# Nanobody variants against UPF0102 protein SAMN06264868_10488

The binder covers one face of a helix, a nearby strand and the loop between them on the bacterial UPF0102 protein SAMN06264868_10488. This surface mixes aromatic and aliphatic side chains with acidic ones.

Target sequence: MNNKTKIGKEKEDIAVEYLKNKGYQIIARNFKSRFGEIDIIAKDKNTIIIVEVRSKSYDSFGYPQETITKSKIEKIIKTTYQFLSKNDIYFEELRFDVIAILKDNILHIENAFEIR

Starting nanobody: EVQLVESGGGLVQPGGSLRLSCAASRFPQRFIFLYWVRQAPGKGLEWVSEIDKVVRTTKYPDSVKGRFTISRDNAKNTLYLQMNSLRPEDTAVYYCAAGNYTGGSSGDLSAIDYRGQGTLVTVSS

Predicted structure:
Amino acid sequence: MNNKTKIGKEKEDIAVEYLKNKGYQIIARNFKSRFGEIDIIAKDKNTIIIVEVRSKSYDSFGYPQETITKSKIEKIIKTTYQFLSKNDIYFEELRFDVIAILKDNILHIENAFEIR
Amino acid sequence: EVQLVESGGGLVQPGGSLRLSCAASRFPQRFIFLYWVRQAPGKGLEWVSEIDKVVRTTKYPDSVKGRFTISRDNAKNTLYLQMNSLRPEDTAVYYCAAGNYTGGSSGDLSAIDYRGQGTLVTVSS
Repeated sequence: MNNKTKIGKEKEDIAVEYLKNKGYQIIARNFKSRFGEIDIIAKDKNTIIIVEVRSKSYDSFGYPQETITKSKIEKIIKTTYQFLSKNDIYFEELRFDVIAILKDNILHIENAFEIR
Repeated sequence: EVQLVESGGGLVQPGGSLRLSCAASRFPQRFIFLYWVRQAPGKGLEWVSEIDKVVRTTKYPDSVKGRFTISRDNAKNTLYLQMNSLRPEDTAVYYCAAGNYTGGSSGDLSAIDYRGQGTLVTVSS
């Protein structure tokens, strides 16, 4: 398992450029809390977008597998609360997106996970 | 300056319904939670509903669950409370509020940073 950190950084850079090209403002990258971390925080008008960057994967039948564990979702949500408590950013809406990347193929899933 | 103005209160018979509105010039930028709270005569403040803007969920104490519904309209900067099946014990001054308390919503009113002037709801025969 060589250089997973380097590969993850490359995917994050691709995702940042993709989001910039959509017209989103990049607010933060790799924001960490004692609960977890957020890969990218972006803003589109008055919507804050919390972005998880992942490798694209497929099952044995060639269908996409874009899953995030419940534990990971909880960590992202707790870190989001901490980010907002530390920053005075106006927002009307907030959503959670996933950007899944395989080579040059980008899949952007808006509102990617259920929140409970 | 944040100004919260409640309206829609009045006299209603038991079993009736009312819809409260809360207009704001803007809700505070960093506040994660929007609330309705109430104060019965001679009593302290009681939480009656909450919206969490991050996870887009609503919460209610058992005393009003199933009868009250909180909602908001961002385009109009308005928070609503639909109150159904009203009871005499629901008689109170109702306030909208905002705060940044994370975790638990059951009765921790120290988290409220702003509230309005209130609107009176009287449930009586």

All structures and binding changes here come from computation, not from laboratory measurement. Numbering is sequential along each chain. Each step makes replacements in the incumbent, the best binder so far.

## Step 1: p.Ile32Arg, p.Phe33Met, p.Thr57Ser

In CDR1, Ile32 rests against target Tyr81 and Leu84, and Phe33 grazes that tyrosine. Thr57 in CDR2 grazes target Ile115. The prediction is that these replacements may render the binder far less potent at binding than the incumbent. No reliable complex emerges. A charge on the hydrophobic helix face is a plausible cause, though no edit is isolated.

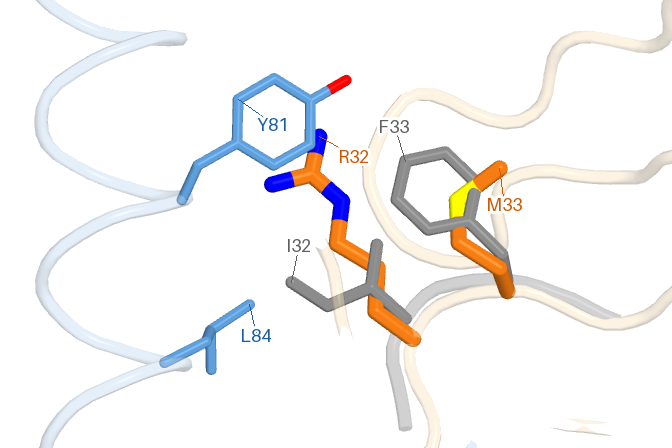
Binder p.Ile32Arg and p.Phe33Met near target Tyr81 and Leu84, with old side chains gray, new ones orange and target residues blue. Here and below, any dashes link polar atoms that lie close in one sampled model; the text follows the consensus of the predictions, so the two can differ.

## Step 2: p.Arg30His, p.Arg56Leu

Arg30 in CDR1 lies against target Asp88. Arg56 in CDR2 forms a salt bridge with target Glu93 and a hydrogen bond to the target Leu94 backbone. Predicted binding after these replacements is much weaker, and the binder's placement is uncertain. Leucine's side chain can make neither polar contact, which may explain the loss.

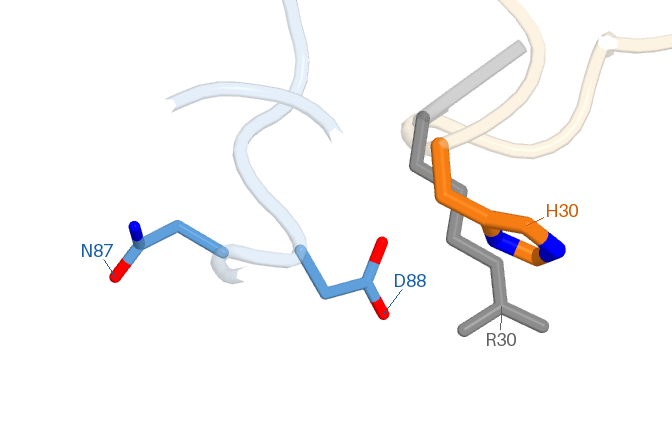
Binder p.Arg30His near target Asn87 and Asp88.

## Step 3: p.Arg30Leu, p.Arg56Ser

The same arginines, contacting target Asp88, Glu93 and Leu94, change again. What this pair does to modelled binding is weaken it sharply. No dependable pose results. Serine is polar, but probably too short to stand in for Arg56.

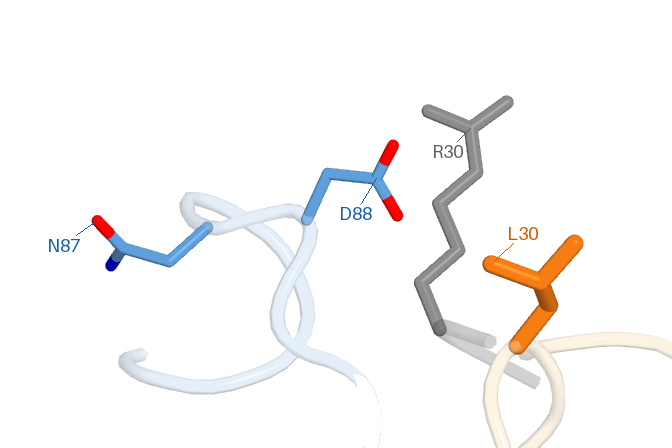
Binder p.Arg30Leu near target Asn87 and Asp88.

## Step 4: p.Arg30Ser, p.Phe33Tyr

Arg30 leans on target Asp88, while Phe33 skims target Tyr81. These replacements may render the binder more potent in predicted binding, and the variant becomes the incumbent. Ser30 hydrogen-bonds to target Asp88 and the backbone of target Ile89 and Tyr90, while Tyr33 stays marginal. The small hydroxyl's fit against the loop may account for the gain, although the edits are not separated.

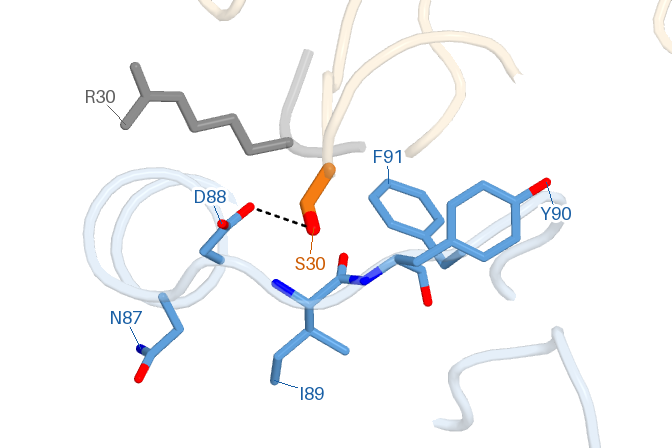
Binder p.Arg30Ser near target Asp88, Ile89 and Tyr90.

## Step 5: p.Lys53Met, p.Val55Leu, p.Arg56Tyr

In CDR2, Lys53 lies along target Phe91 and bonds to its backbone, and Val55 touches target Ile77. Arg56 now hydrogen-bonds to target Asn111 and the Leu94 backbone. Computed binding after these replacements is far weaker, with no trustworthy pose. Losing two long, positive hydrogen-bond donors beside an acidic stretch is a likely cost.

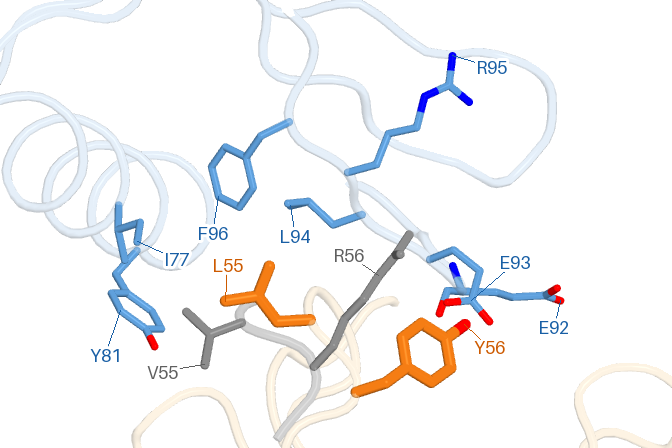
Binder p.Arg56Tyr and p.Val55Leu near target Ile77, Glu93 and Leu94.

## Step 6: p.Gln29Ser, p.Ile32Pro

Gln29 in CDR1 brushes target Asp88 and Tyr90, and Ile32 covers target Tyr81 and Leu84. What these replacements do to predicted binding is weaken it greatly. The complex is too uncertain to interpret. Proline restricts the backbone and may distort this version of CDR1, which carries Ser30.

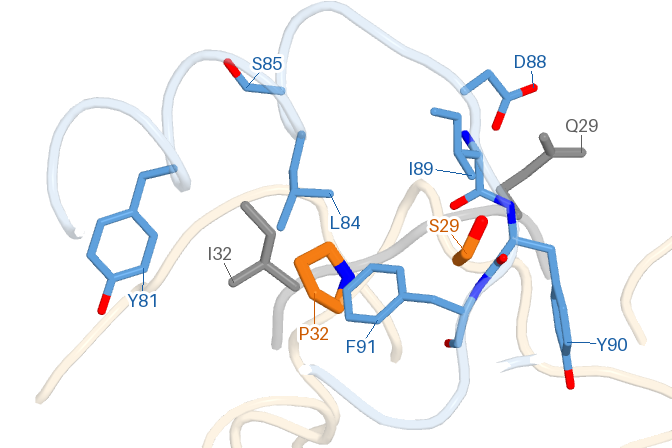
Binder p.Gln29Ser and p.Ile32Pro near target Tyr81, Leu84 and Tyr90.

## Step 7: p.Ser30Arg, p.Arg56Asn

Ser30 bonds to the target's Asp88–Tyr90 loop segment, and Arg56 to target Leu94 and Asn111. As modelled, the pair may render the binder less potent at binding than the incumbent. Arg30 forms a salt bridge with target Asp88, but Asn56 hardly reaches Leu94. Binder Arg26 also loses target Tyr90, and framework Arg72 loses its salt bridge to target Glu93, suggesting a wider loosening.

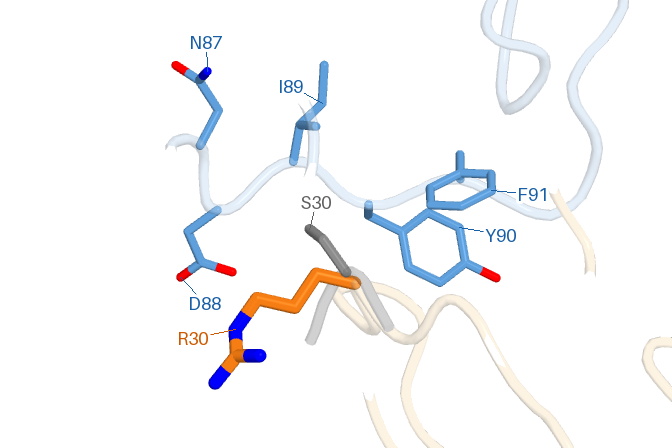
Binder p.Ser30Arg near target Asp88, Ile89 and Tyr90.

## Step 8: p.Ile32Pro, p.Lys53Leu, p.Arg56Asn

Ile32 contacts the target helix, while Lys53 and Arg56 bond to the target backbone at Phe91 and Leu94. Binding after these replacements is expected to be much weaker. No clear binding mode appears, perhaps because both CDR2 backbone anchors change together.

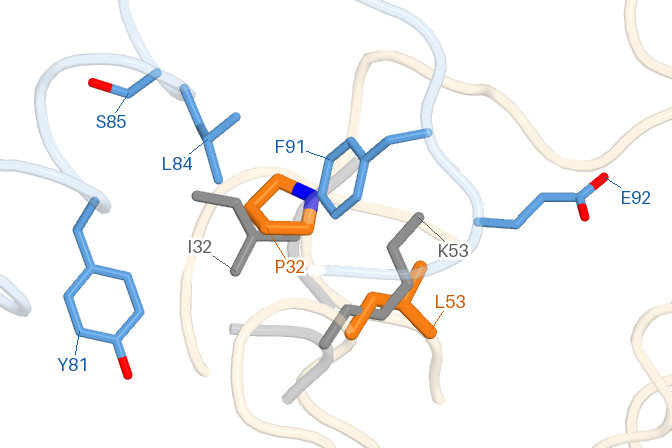
Binder p.Ile32Pro and p.Lys53Leu near target Tyr81, Leu84 and Phe91.

## Step 9: p.Ser30Arg, p.Arg56Gly

Ser30 holds the target loop around Asp88, and Arg56 reaches target Leu94 and Asn111. What this pair does to computed binding is weaken it severely, leaving the pose unresolved. It differs from step 7 only at position 56, where glycine's missing side chain or added flexibility seems to cost more than asparagine does.

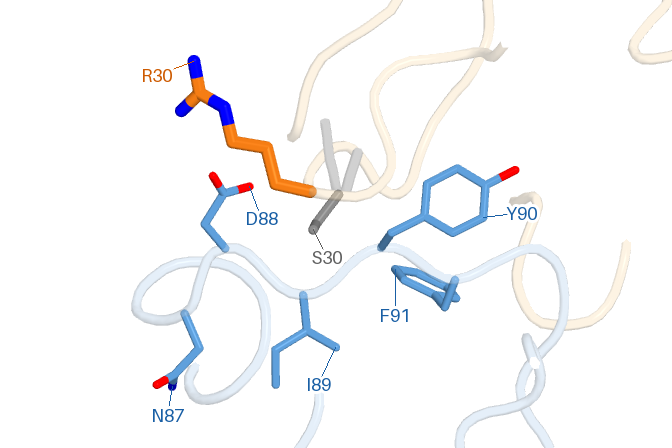
Binder p.Ser30Arg beside target Asn87 through Phe91.

## Step 10: p.Ser30Arg, p.Ile32Pro

Ser30 hydrogen-bonds to target Asp88, Ile89 and Tyr90, and Ile32 sits on target Tyr81 and Leu84. By prediction, these replacements may render the binder more potent at binding, and both join Tyr33 in the incumbent. Arg30 forms a salt bridge with target Asp88, while Pro32 and now Tyr33 press against target Tyr81. Each replacement has appeared in poorer variants, so context matters. Proline may shape CDR1 favorably when Arg30 is present and CDR2 is intact.

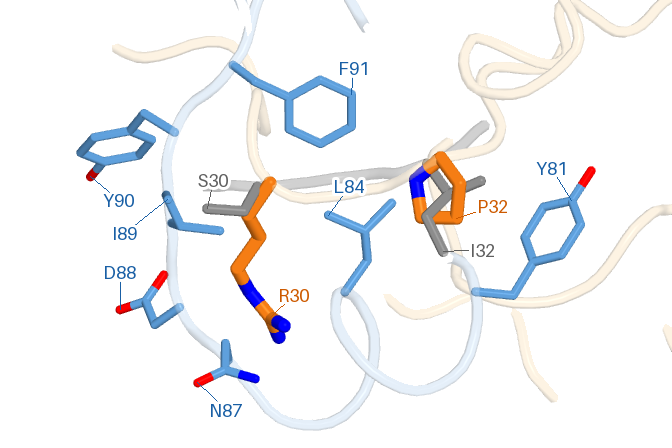
Binder p.Ser30Arg and p.Ile32Pro near target Tyr81, Leu84 and Asp88.

## Step 11: p.Gln29Ser, p.Val55Arg

Gln29 shares a backbone hydrogen bond with target Phe91, and Val55 contacts target Ile77 and Ile115. Predicted binding after these replacements is about the same, so the incumbent stays. Ser29 touches target Tyr90 and bonds to the Phe91 backbone. Arg55 keeps both isoleucine contacts, adding a salt bridge to target Glu74 and a hydrogen bond to target Tyr81. The cost of desolvating arginine may offset these additions.

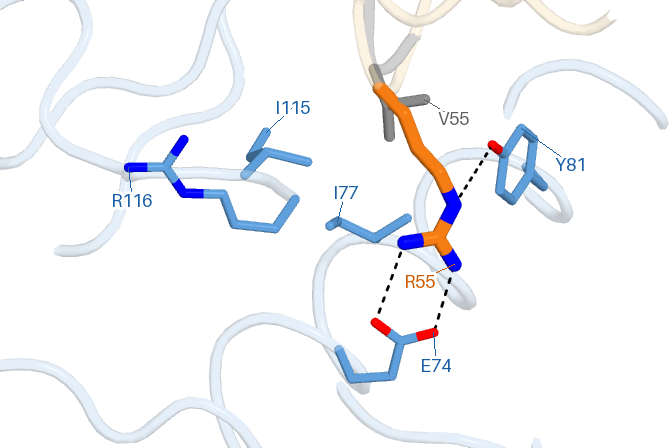
Binder p.Val55Arg near target Glu74, Ile77, Tyr81 and Ile115.

## Step 12: p.Val55Phe, p.Asn100Tyr

Val55 meets target Ile77 and Ile115, and Asn100 in CDR3 meets target Ser85. What the two aromatic replacements do to modelled binding is weaken it drastically. There is no credible pose. Since position 55 accepts arginine, rigid bulk at either site is a likelier problem than length.

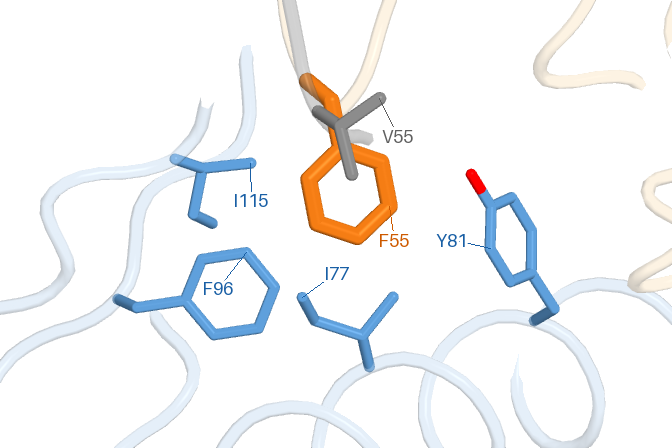
Binder p.Val55Phe near target Ile77, Phe96 and Ile115.

## Step 13: p.Arg56Glu, p.Asn100Ile

Arg56 bonds to target Leu94 and Asn111, while Asn100 rests on target Ser85. The pair may render the binder far less potent in computed binding, and its position becomes uncertain. Glutamate cannot donate arginine's hydrogen bonds and may be repelled by target Glu93.

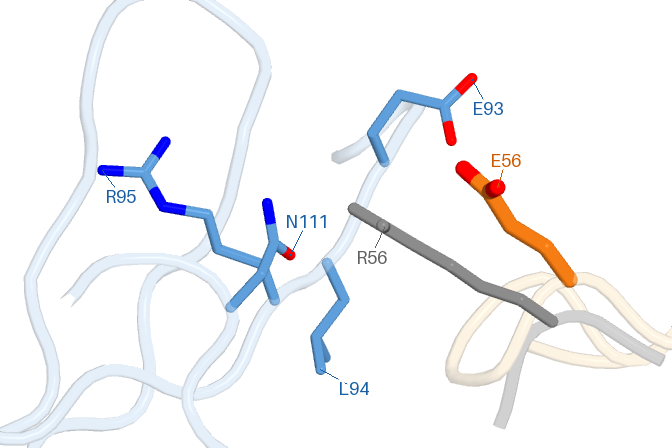
Binder p.Arg56Glu near target Glu93, Leu94 and Asn111.

## Step 14: p.Gln29Ser, p.Phe31Lys, p.Tyr33Phe

Gln29 pairs backbones with target Phe91, which binder Phe31 only grazes, and Tyr33 lies against target Tyr81. Predicted binding after these replacements is stronger, and all three carry forward. Ser29 keeps the backbone bond and adds contact with target Tyr90, Lys31 remains peripheral, and Phe33 stays on Tyr81. Arg30 gains contact with target Ile89, and Pro32 with target Leu84. CDR1 seems to seat more closely, though no single edit can be credited.

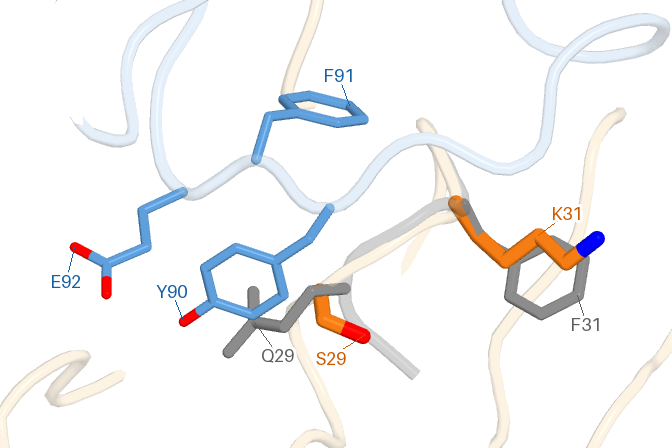
Binder p.Gln29Ser and p.Phe31Lys near target Tyr90, Phe91 and Glu92.

## Step 15: p.Asp52Pro, p.Arg56Ser

Asp52 in CDR2 touches and hydrogen-bonds to target Tyr81, and Arg56 bonds to target Leu94 and Asn111. What these replacements do to expected binding is weaken it greatly. No convincing complex forms, plausibly because polar links to both helix and strand are removed.

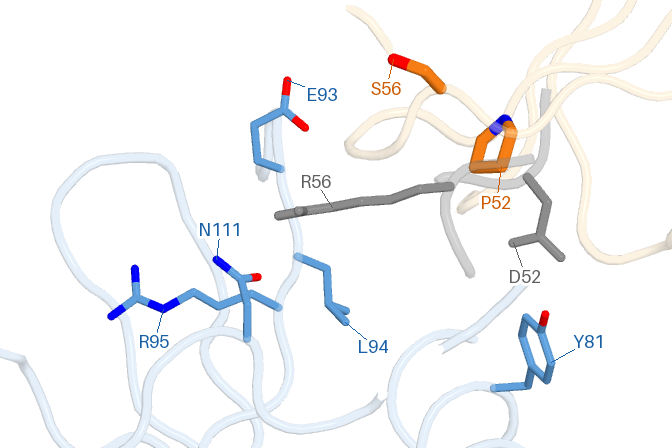
Binder p.Arg56Ser and p.Asp52Pro near target Tyr81, Leu94 and Asn111.

## Step 16: p.Ser29Asp, p.Val54Ile

Ser29 contacts target Tyr90 and Phe91, while Val54 in CDR2 nestles among target Thr80, Tyr81, Leu94 and Phe96. The prediction is that this pair may render the binder much less potent at binding. No reliable pose shows why. Isoleucine may overfill the pocket, or aspartate may suit the acidic loop poorly.

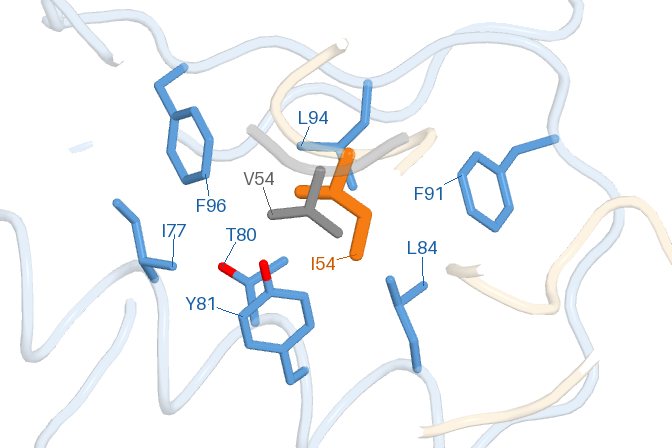
Binder p.Val54Ile near target Thr80, Tyr81, Leu94 and Phe96.

## Step 17: p.Arg26Ile, p.Arg30His

Arg26 in CDR1 leans on target Tyr90. Arg30 touches target Ile89 and pairs its charge with target Asp88. Modelled binding after these replacements is weaker. Ile26 makes no consistent contact, and His30 keeps the packing without the salt bridge. Either loss could contribute.

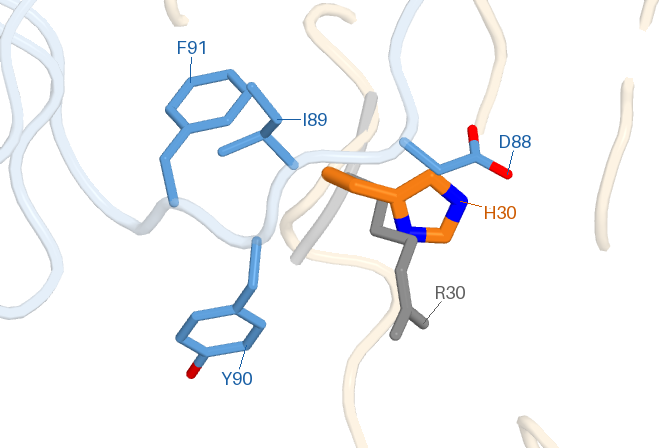
Binder p.Arg30His near target Asp88 and Ile89.

## Step 18: p.Lys53Leu, p.Val54Leu

Lys53 bonds to the target Phe91 backbone, and Val54 fills the pocket between the target's helix and strand. What the two leucines do to predicted binding is weaken it sharply, with no settled pose. Losing lysine's hydrogen bond and crowding the pocket are both plausible causes.

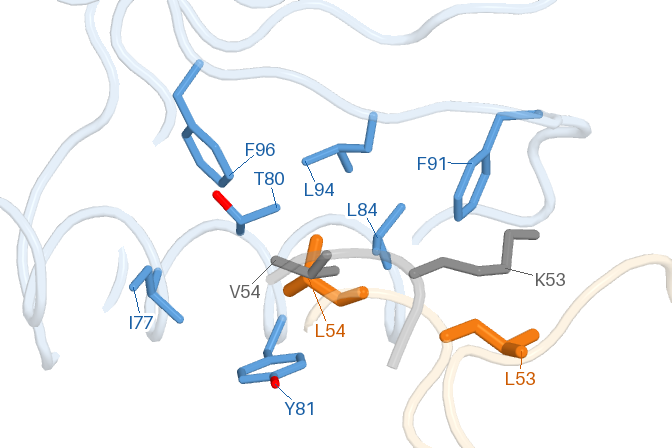
Binder p.Val54Leu and p.Lys53Leu near target Tyr81, Phe91, Leu94 and Phe96.

## What the predictions favor

The best design comes from step 14 and differs from the start by p.Gln29Ser, p.Phe31Lys and p.Ile32Pro. Its predicted binding is far better than the start's, with moderate confidence in the interface.

Final nanobody: EVQLVESGGGLVQPGGSLRLSCAASRFPSRKPFLYWVRQAPGKGLEWVSEIDKVVRTTKYPDSVKGRFTISRDNAKNTLYLQMNSLRPEDTAVYYCAAGNYTGGSSGDLSAIDYRGQGTLVTVSS

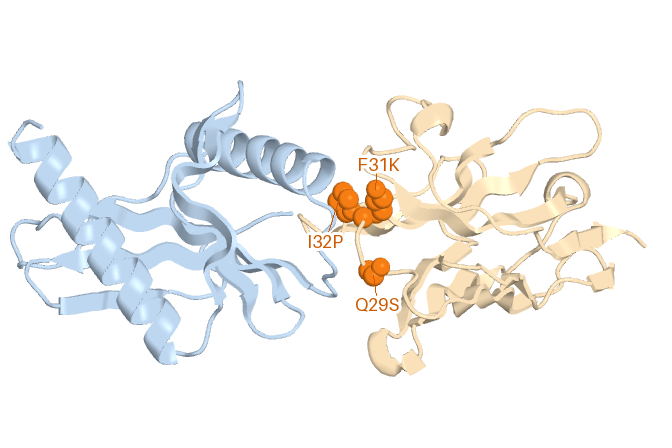
The final complex, with the target pale blue, the binder pale orange and side chains that differ from the start as orange spheres.

Along the target's Asp88–Phe91 loop, the predictions favor Arg26, a small Ser29 and a polar partner for Asp88 at position 30, either arginine or serine depending on its neighbors. Target Tyr81 and Leu84 suit nonpolar cover from Pro32 and Phe33, with Asp52 bonding to the tyrosine. The proline is favored only in variants that also carry Arg30.

In CDR2, they favor long, positive hydrogen-bond donors at 53 and 56, a compact valine at 54, and valine or flexible arginine at 55. Framework Arg72 and Asn74 engage target Glu92 and Glu93. Larger side chains at 54, aromatics at 55 and 100, arginine at 32 and aspartate at 29 appear only in much poorer variants, though always alongside other edits. The most consistent warning is against replacing Arg56, since every variant without it is predicted to bind worse.